Refining a minibinder against an Acidovorax DUF4393 protein

The target, a DUF4393 domain-containing protein from an unclassified Acidovorax, or possibly one domain of it: MDDDAMVEGAKAIQEVAKTANTGLETLQKSGGYLAQLFSGVLEQWFGIKEDNLRFKRASNLFKLHQKLEAELHNLGVPQSKLDELPLNFLLPALSEASLEGDEEVLEIWARLVANSVQSGKPRVAFVSILKEMTPLDARVFAAIYSISSPSGRFVQVAIEGLPDKVEIIQEREYSRPSSEVIESLANLERLGIIAFGTSWSGGEVFERANQTTLGQALFNAIKPHNDTIMTSS

The starting binder, 81 residues long: SAEELRALFKNENVYEVFSYGLSAALENPELDDEDVYEEIMEEIEERLKEYGDEAAEELEELGLDEIENLNVAFIVYLFSQ

Folding the sequences together gives this model.
């Protein structure tokens, strides 16, 4: 094999590696709407030298892209309607979701974006709240809001057995949940998406969690489209 | 160029290595830990070397920073499919 041919081959490969940014811009323009949006966000981060997390963010955005596609499809919402979201909601949501490694929480981010397009009610506060929730917080929160009264009024949910068992508080004795769940409830209360009664001045989590207006609004923004059933058209 | 990137990732050996890299990143919530990140990047380099493909061998010589850029480029390539 010629020494000159090997040198020219090595130079060609090196030129591909050195021009990755230029190739990325061209690839970004060739995709569909959602691909262009996510690629544009990546391009913005790609130029930031101090962001050592570029690969992590890109990988999480790839997963988010797949989940958001599925959510929009399930809702029957065209991807182009993402233009209707304010950038001061959409860009922070993508930025925070790009740091999320947990699959369940990432699905919640995808639902937040998709449901906000459908409802037309994006709230920047939801981004701030969701970024401070752990996977356990998300499960406990979802459990508390999985139950409602027939009257439509907010209910008080027994904390025993959360997130696995959900019941409206009754006149009986309840045991305490695990310390992990108690810490989760405290964080959810701090975020304003549940509340404890005014008699809780002793600092301990008592028997019940109250649904709140803010919590109901967040739940509506992140709940699954639907898990019903059936193949009924 | 974009054409060169498309040709690169259509190489099945290269594609499989960067596909491993993406899967590893998605399965590791601790990717922001530098030790975990470096382990994954070193595995990518080892897999490029293992395939023995001329393109893969040239890519393994680039160092971790340049491989990271190609990892991101691969993800954008997947967006374009």
């Amino acid at each position: 094999m010629d020494d000159d041919a090997m040198v020219e081959g090595a130079k060609a490969i090196q030129e591909v590696a050195k021009t990755a940014n230029t190739g990325l811009e061209t690839l970004q323009k060739s995709g569909g709407y959602l691909a262009q949006l996510f690629s544009g966000v990546l391009e913005q981060w790609f130029g930031i030298k101090e962001d050592n997390l570029r690969f992590k963010r890109a990988s999480n955005l790839f997963k988010l892209h797949q989940k958001l596609e599925a959510e929009l499809h399930n809702l029957g919402v065209p991807q182009s309607k993402l233009d209707e979201l304010p950038l001061n909601f959409l860009l922070p949501a993508l930025s925070e979701a790009s740091l999320e490694g947990d699959e369940e929480v990432l699905e919640i981010w995808a639902r937040l974006v998709a449901n906000s397009v459908q409802s037309g009610k994006p709230r920047v506060a939801f981004v701030s709240i969701l970024k401070e929730m752990t996977p356990l917080d998300a499960r406990v929160f979802a459990a508390i809001y999985s139950i409602s009264s027939p009257s439509g009024r907010f209910v008080q949910v027994a904390i025993e057995g959360l997130p696995d068992k959900v019941e409206i508080i009754q006149e009986r004795e309840y045991s305490r949940p695990s310390s992990e769940v108690i810490e989760s409830l405290a964080n959810l209360e701090r975020l304003g998406i549940i509340a404890f009664g005014t008699s809780w001045s002793g600092g301990e989590v008592f028997e019940r969690a109250n649904q709140t207006t803010l919590g109901q609004a967040l739940f509506n923004a992140i709940k699954p489209h639907n898990d019903t059933i059936m193949t009924s058209s | 160029s974009a054409e060169e990137l498309r040709a690169l990732f259509k190489n099945e050996n290269v594609y499989e290595v960067f596909s491993y890299g993406l899967s590893a990143a998605l399965e590791n919530p601790e990717l922001d830990d530098e030790d975990v990140y470096e382990e994954i990047m070193e595995e990518i380099e080892e897999r490029l070397k293992e395939y023995g493909d001329e393109a893969a061998e040239e890519l393994e010589e680039l160092g971790l920073d340049e491989i990271e850029n190609l990892n991101v480029a691969f993800i954008v390539y997947l967006f374009s499919q």

The site is largely helical. One side includes target I13, V16, A17, L24 and L27. The other includes target F38, L42, F46, F55, A58 and F62, with the basic residues R54, K56 and K63 nearby. The binder's first helix lies against the first side, its second helix against the other, and its fifth helix touches both.

All structures here are computed, and each substitution's effect is inferred from how a predicted interface scores, with nothing measured. Every variant is built on and compared with the incumbent, the best design so far. Substitutions always refer to the binder.

What does L62F do to a loop leucine that only grazes target Q14 and A17? Predicted affinity decreases, and the starting design remains the incumbent. The variant cannot be placed on the target with confidence, so there are no new contacts to read. A rigid ring may fit this loop less well than leucine does.

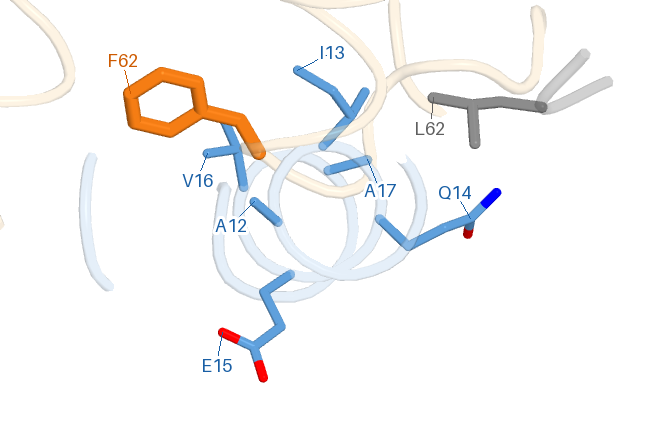
L62F overlaid on the starting pose near target I13, Q14 and A17, with the old side chain gray, the new one orange and target residues blue. Throughout, dashed lines are the polar contacts of just the one model drawn; the text counts only contacts that most of the models share.

Binder D32, also in a loop, rests against target K56 and forms a salt bridge with it. How does D32L fare? Computed binding goes down sharply, and no reliable pose emerges. Leucine could still lie along a lysine's carbon chain, but it cannot pair with the charge, which is a likely source of the loss.

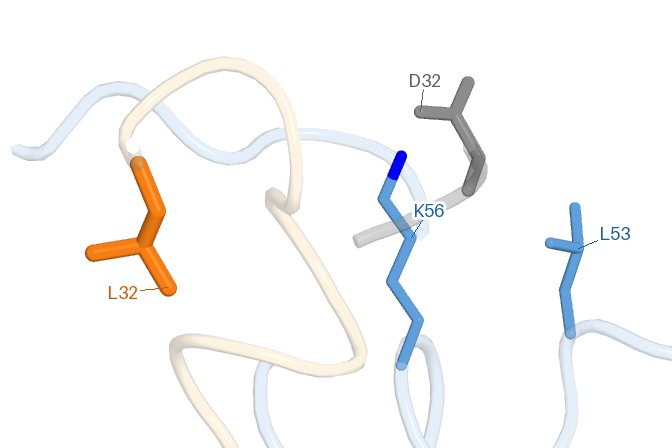
D32L overlaid on the starting pose beside target L53 and K56.

What happens with E4R/L26Y, where E4 in the first helix touches target V16 and L26 in the second lies against target S59 and K63? The pair scores below the incumbent, with an uncertain pose. One substitution reverses a charge and the other adds a bulky ring, and this variant alone cannot apportion the cost.

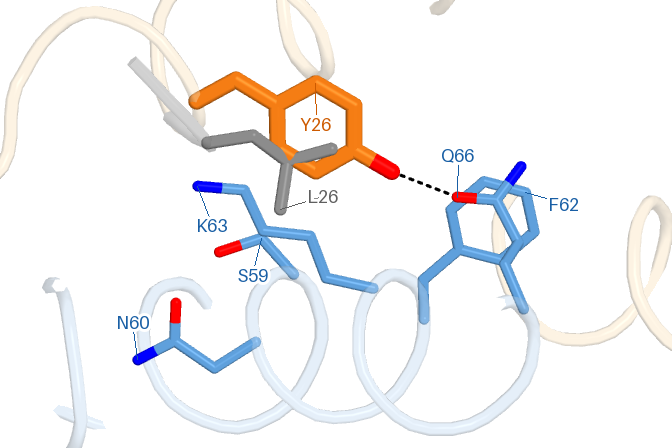
L26Y among target S59, N60, F62 and K63.

Binder V72, in the fifth helix, sits among target F46, R54 and A58. What follows from V72W? Predicted binding is reduced, and the complex has no dependable arrangement. Tryptophan is far larger than valine, and there is probably too little room for it between these residues.

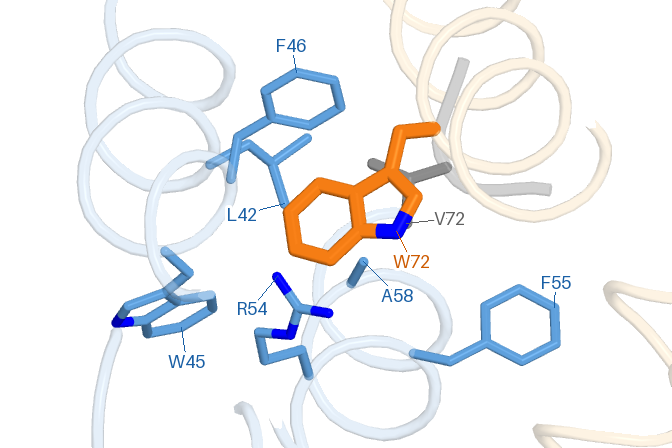
V72W with target L42, F46, R54, F55 and A58.

One turn along, binder I75 contacts target F55, A58, S59 and F62. What if both positions change, as V72Q/I75K? The variant is predicted to destabilize the complex severely, and its placement is unresolved. Burying an amide and a charge in a mostly nonpolar contact would strip them of water with little in return, although neither substitution can be blamed separately.

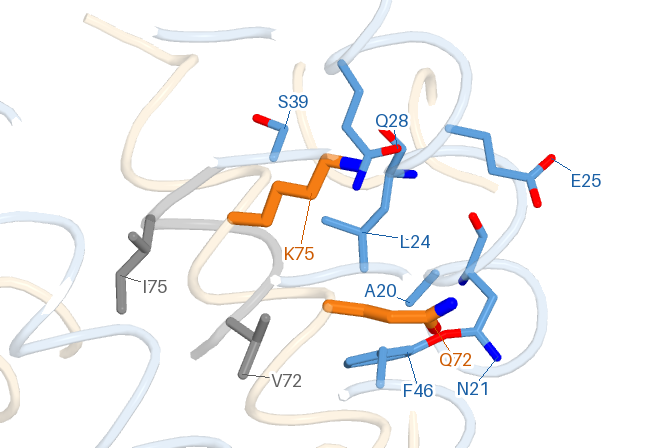
V72Q/I75K overlaid on the starting pose, with target L24, Q28, S39 and F46.

How does the second helix respond to L22K, at a leucine that lies against target S59 and F62? Predicted affinity decreases steeply, leaving no trustworthy pose. Leucine is a natural partner for a phenylalanine ring. Lysine presumably spoils that match and adds positive charge to a target helix that already carries K56 and K63.

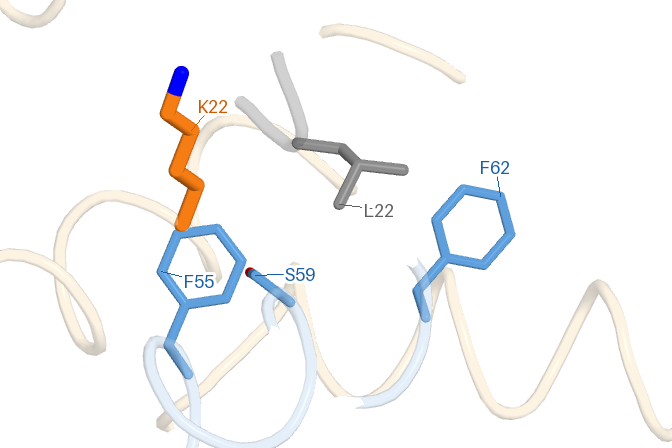
L22K overlaid on the starting pose, facing target F55, S59 and F62.

In the third helix, binder Y37 leans on target F55. What is the effect of Y37M? Computed binding goes down, and the binder's position becomes uncertain. Methionine is hydrophobic but flexible, and it may be a poor replacement for one flat ring meeting another.

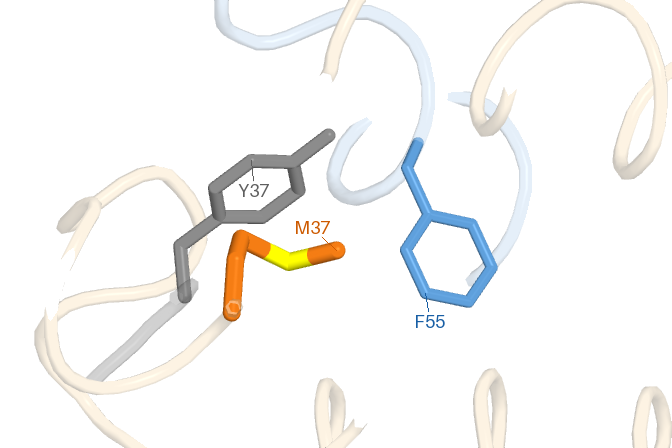
Y37M overlaid on the starting pose next to target F55.

What does L26Y do by itself, replacing the leucine against target S59 and K63? It scores far below the incumbent, again without a settled pose. Tyrosine is thus unfavorable here on its own, perhaps because it crowds the target helix. The drop was smaller when E4R came with it, a difference the contacts do not explain.

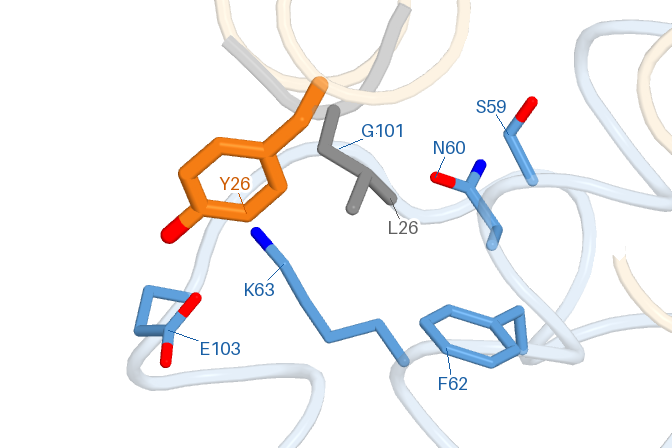
L26Y overlaid on the starting pose near target S59, F62, K63 and E103.

Binder E4 touches target V16, so what comes of E4V? Predicted binding is reduced, and no clear binding arrangement is found. Valine against valine looks reasonable, but β-branched residues are weaker helix formers, and glutamate near a helix's N-terminus suits the helix dipole. The cost may therefore lie within the binder.

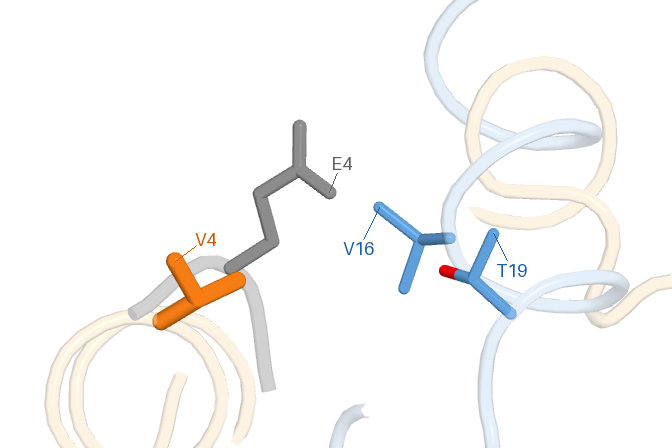
E4V overlaid on the starting pose beside target V16 and T19.

What about L31V/L70A, which shortens a loop leucine resting on target F55 and K56 and a fifth-helix leucine that just brushes target A17? Predicted affinity decreases, with the pose left in doubt. Both substitutions remove nonpolar surface, which could loosen the interface or the binder's own packing, but their effects cannot be separated.

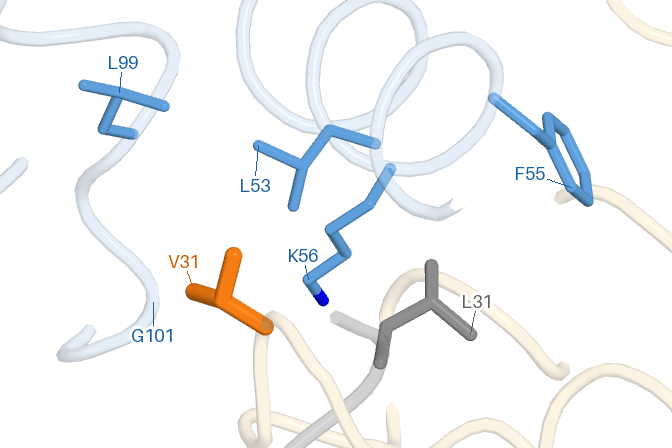
L31V with target L53, F55, K56 and G101.

Binder F79 nestles among target A35, F38, L42, F62 and H65. How does Y37M/F79Y compare, changing it along with the tyrosine on target F55? Computed binding goes down a long way, and the variant has no convincing placement. The loss exceeds that of Y37M alone, suggesting that F79Y adds a penalty. Its hydroxyl may lack space or a partner in this largely hydrophobic pocket.

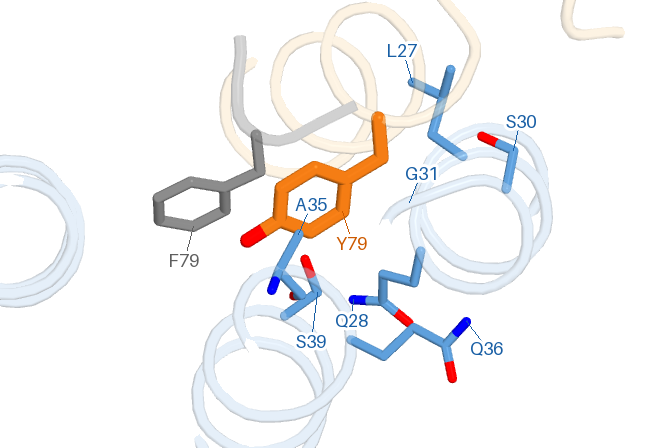
F79Y overlaid on the starting pose near target L27, G31, A35 and S39.

Binder N71, in the fifth helix, also lies against target F55. What does N71F bring? Predicted binding is improved, and this variant becomes the incumbent. F71 keeps the contact with target F55 and reaches target A58. Binder I40 now meets F55 too, and binder E61 hydrogen-bonds to target Q14, while binder I75 lets go of F55 and S59. A ring probably covers this nonpolar patch better than a small amide can.

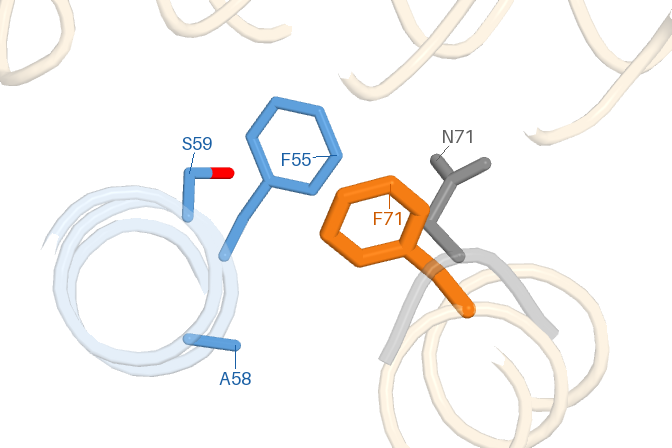
N71F with target F55, A58 and S59.

With F71 in place, what is the result of A24V/E58A, where binder A24 has no lasting target contact and binder E58, in the fourth helix, touches target K11? Predicted affinity increases greatly, and both substitutions are carried forward. V24 still makes no regular contact, whereas the new alanine settles against target A10 and I13. Binder L31 leaves target F55 and K56, the backbone of binder P29 hydrogen-bonds to K56, and binder D32 and D33 form new hydrogen bonds with target N52. Alanine may let the fourth helix sit closer, and valine may adjust the binder's internal packing, but neither is tested alone.

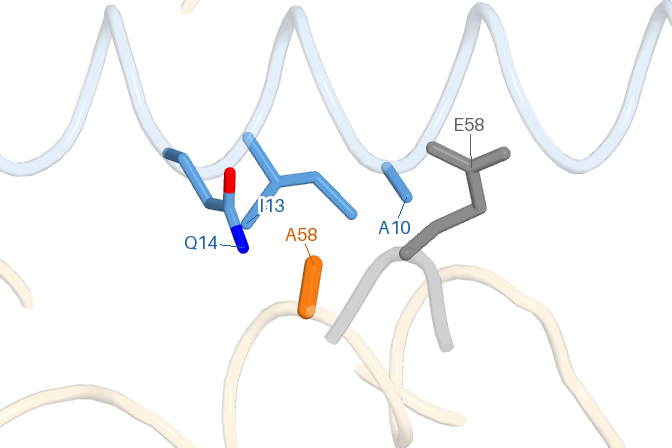
E58A with target A10, I13 and Q14, the two binders overlaid.

In this incumbent, binder L64 skims target F55, and binder N69 lies against target A20 and N21. How does L64F/N69S perform? Predicted binding is essentially unchanged, so the incumbent stays. F64 makes fuller contact with F55, but S69 only grazes target A17 and A20. Binder Y37 gains contact with F55, while the hydrogen bonds from binder D32 and D33 to target N52 disappear. Gains and losses may simply cancel.

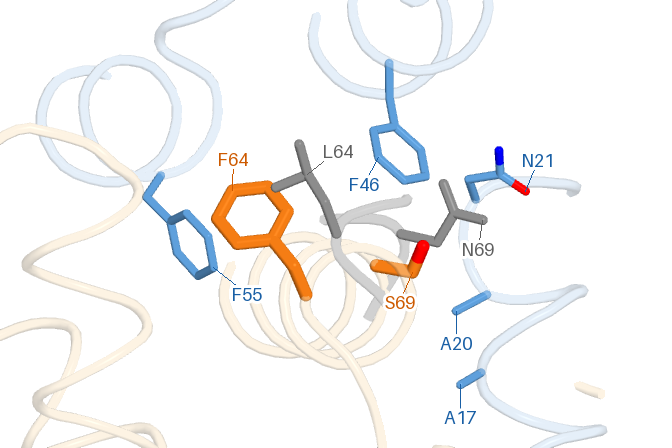
L64F/N69S with target A17, A20, N21, F46 and F55.

What, then, does L64F do alone, at that light contact with target F55? It scores about level with the incumbent and is not kept. The ring again meets F55, and the same hydrogen bonds to target N52 are lost. An added contact need not be a net gain when the rest of the interface rearranges. The comparison also suggests that N69S costs little, at least alongside F64.

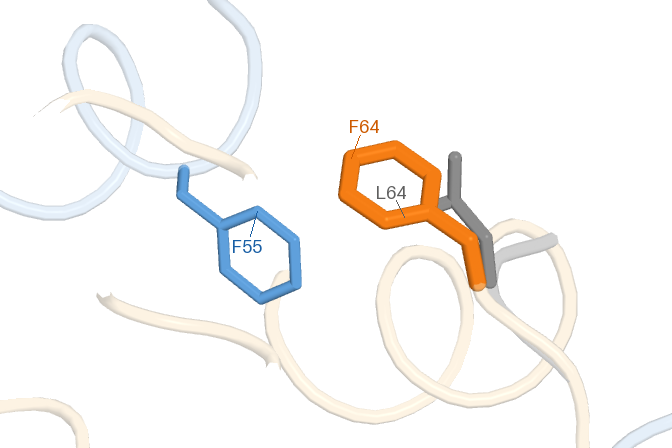
L64F beside target F55.

What happens with N69I/S80Y, which replaces the asparagine against target A20 and N21 and a serine at the fringe of target L27, Q28, S30 and G31? Predicted binding is greatly reduced, and no well-defined pose remains. A branched side chain at 69 or a large ring at 80 could hold the fifth helix away from the target, and either or both may be responsible.

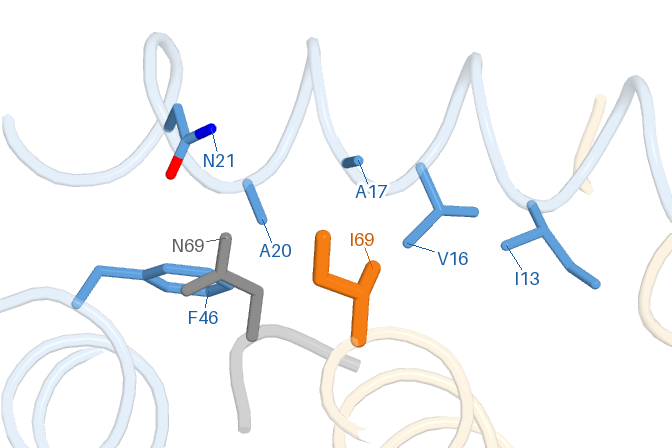
N69I near target V16, A17, A20, N21 and F46.

Binder L70 now rests on target A17. How does L70K turn out? It is predicted to destabilize the complex strongly. K70 finds no stable contact, and the pose shifts. Binder L5 and L8 lose target V16 and I13, and the hydrogen bond from binder P29 to target K56 breaks. The leucine seems to help seat the binder on a nonpolar surface that offers a charge little.

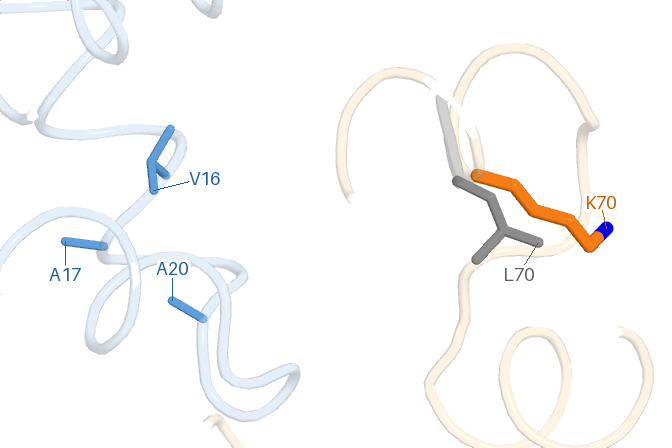
L70K with target V16, A17 and A20.

Binder V72 contacts target F46 in the incumbent. What is the outcome of V72A? Computed binding goes up, and the variant becomes the incumbent. A72 still touches F46, so the contacts do not explain the gain. Together with the earlier tryptophan result, it suggests a tight space where a smaller side chain fits more easily. Alanine also favors a helix more than valine does.

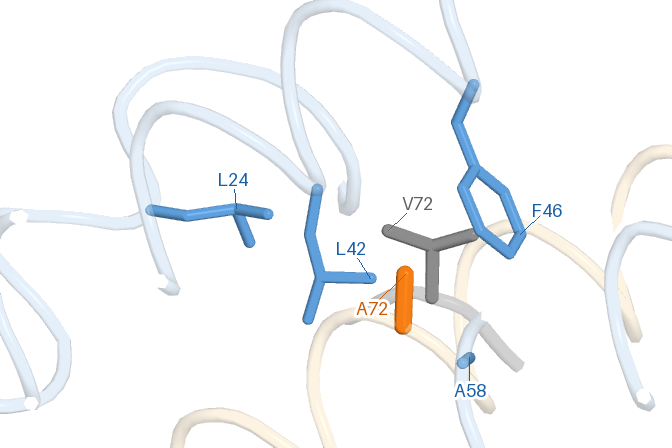
V72A among target L24, L42, F46 and A58.

The best design overall is A24V/E58A/N71F/V72A. It scores far above the start, and its interface is predicted with confidence.

Its sequence: SAEELRALFKNENVYEVFSYGLSVALENPELDDEDVYEEIMEEIEERLKEYGDEAAEALEELGLDEIENLFAAFIVYLFSQ

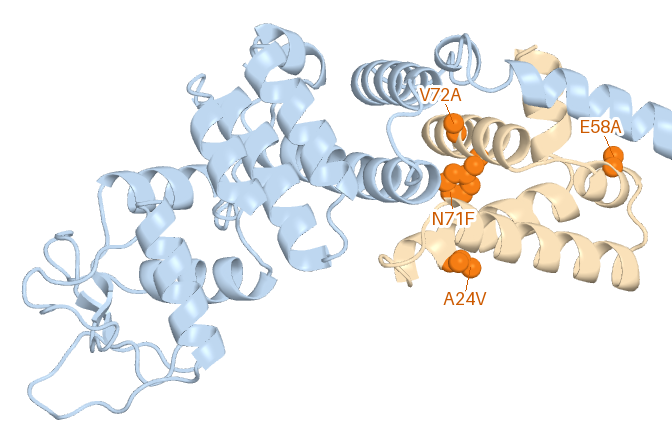
The whole final complex, with the target pale blue, the binder pale orange and side chains that differ from the start shown as orange spheres.

The predictions favor a binder that covers the target's nonpolar patches with side chains of well-matched size. The fifth helix carries much of the interface. It does best with phenylalanine at 71 against target F55 and A58, a small residue at 72 against target F46, and leucine at 70 against target A17. It also retains I75 and F79 against target L42 and F62, though these were changed only in combination. The second helix is best left with leucines at 22 and 26, along target S59, F62 and K63. Alanine at 58, facing target A10 and I13, is favored as a pair with valine at 24.

Polar residues suit the margins. The starting design prefers glutamate to valine at 4, and aspartate to leucine at 32, near target K56. In the final model, binder D33 hydrogen-bonds to the target backbone from N52 to F55, and binder D65 forms a salt bridge with target K49.

The predictions argue against lysine at the hydrophobic positions 22 and 70, large rings at 26, 62 and 72, methionine in place of Y37, and probably a hydroxyl on F79. Aromatic bulk is favored only selectively, even around target F55, where it raises predicted affinity at binder position 71 and leaves it about the same at 64.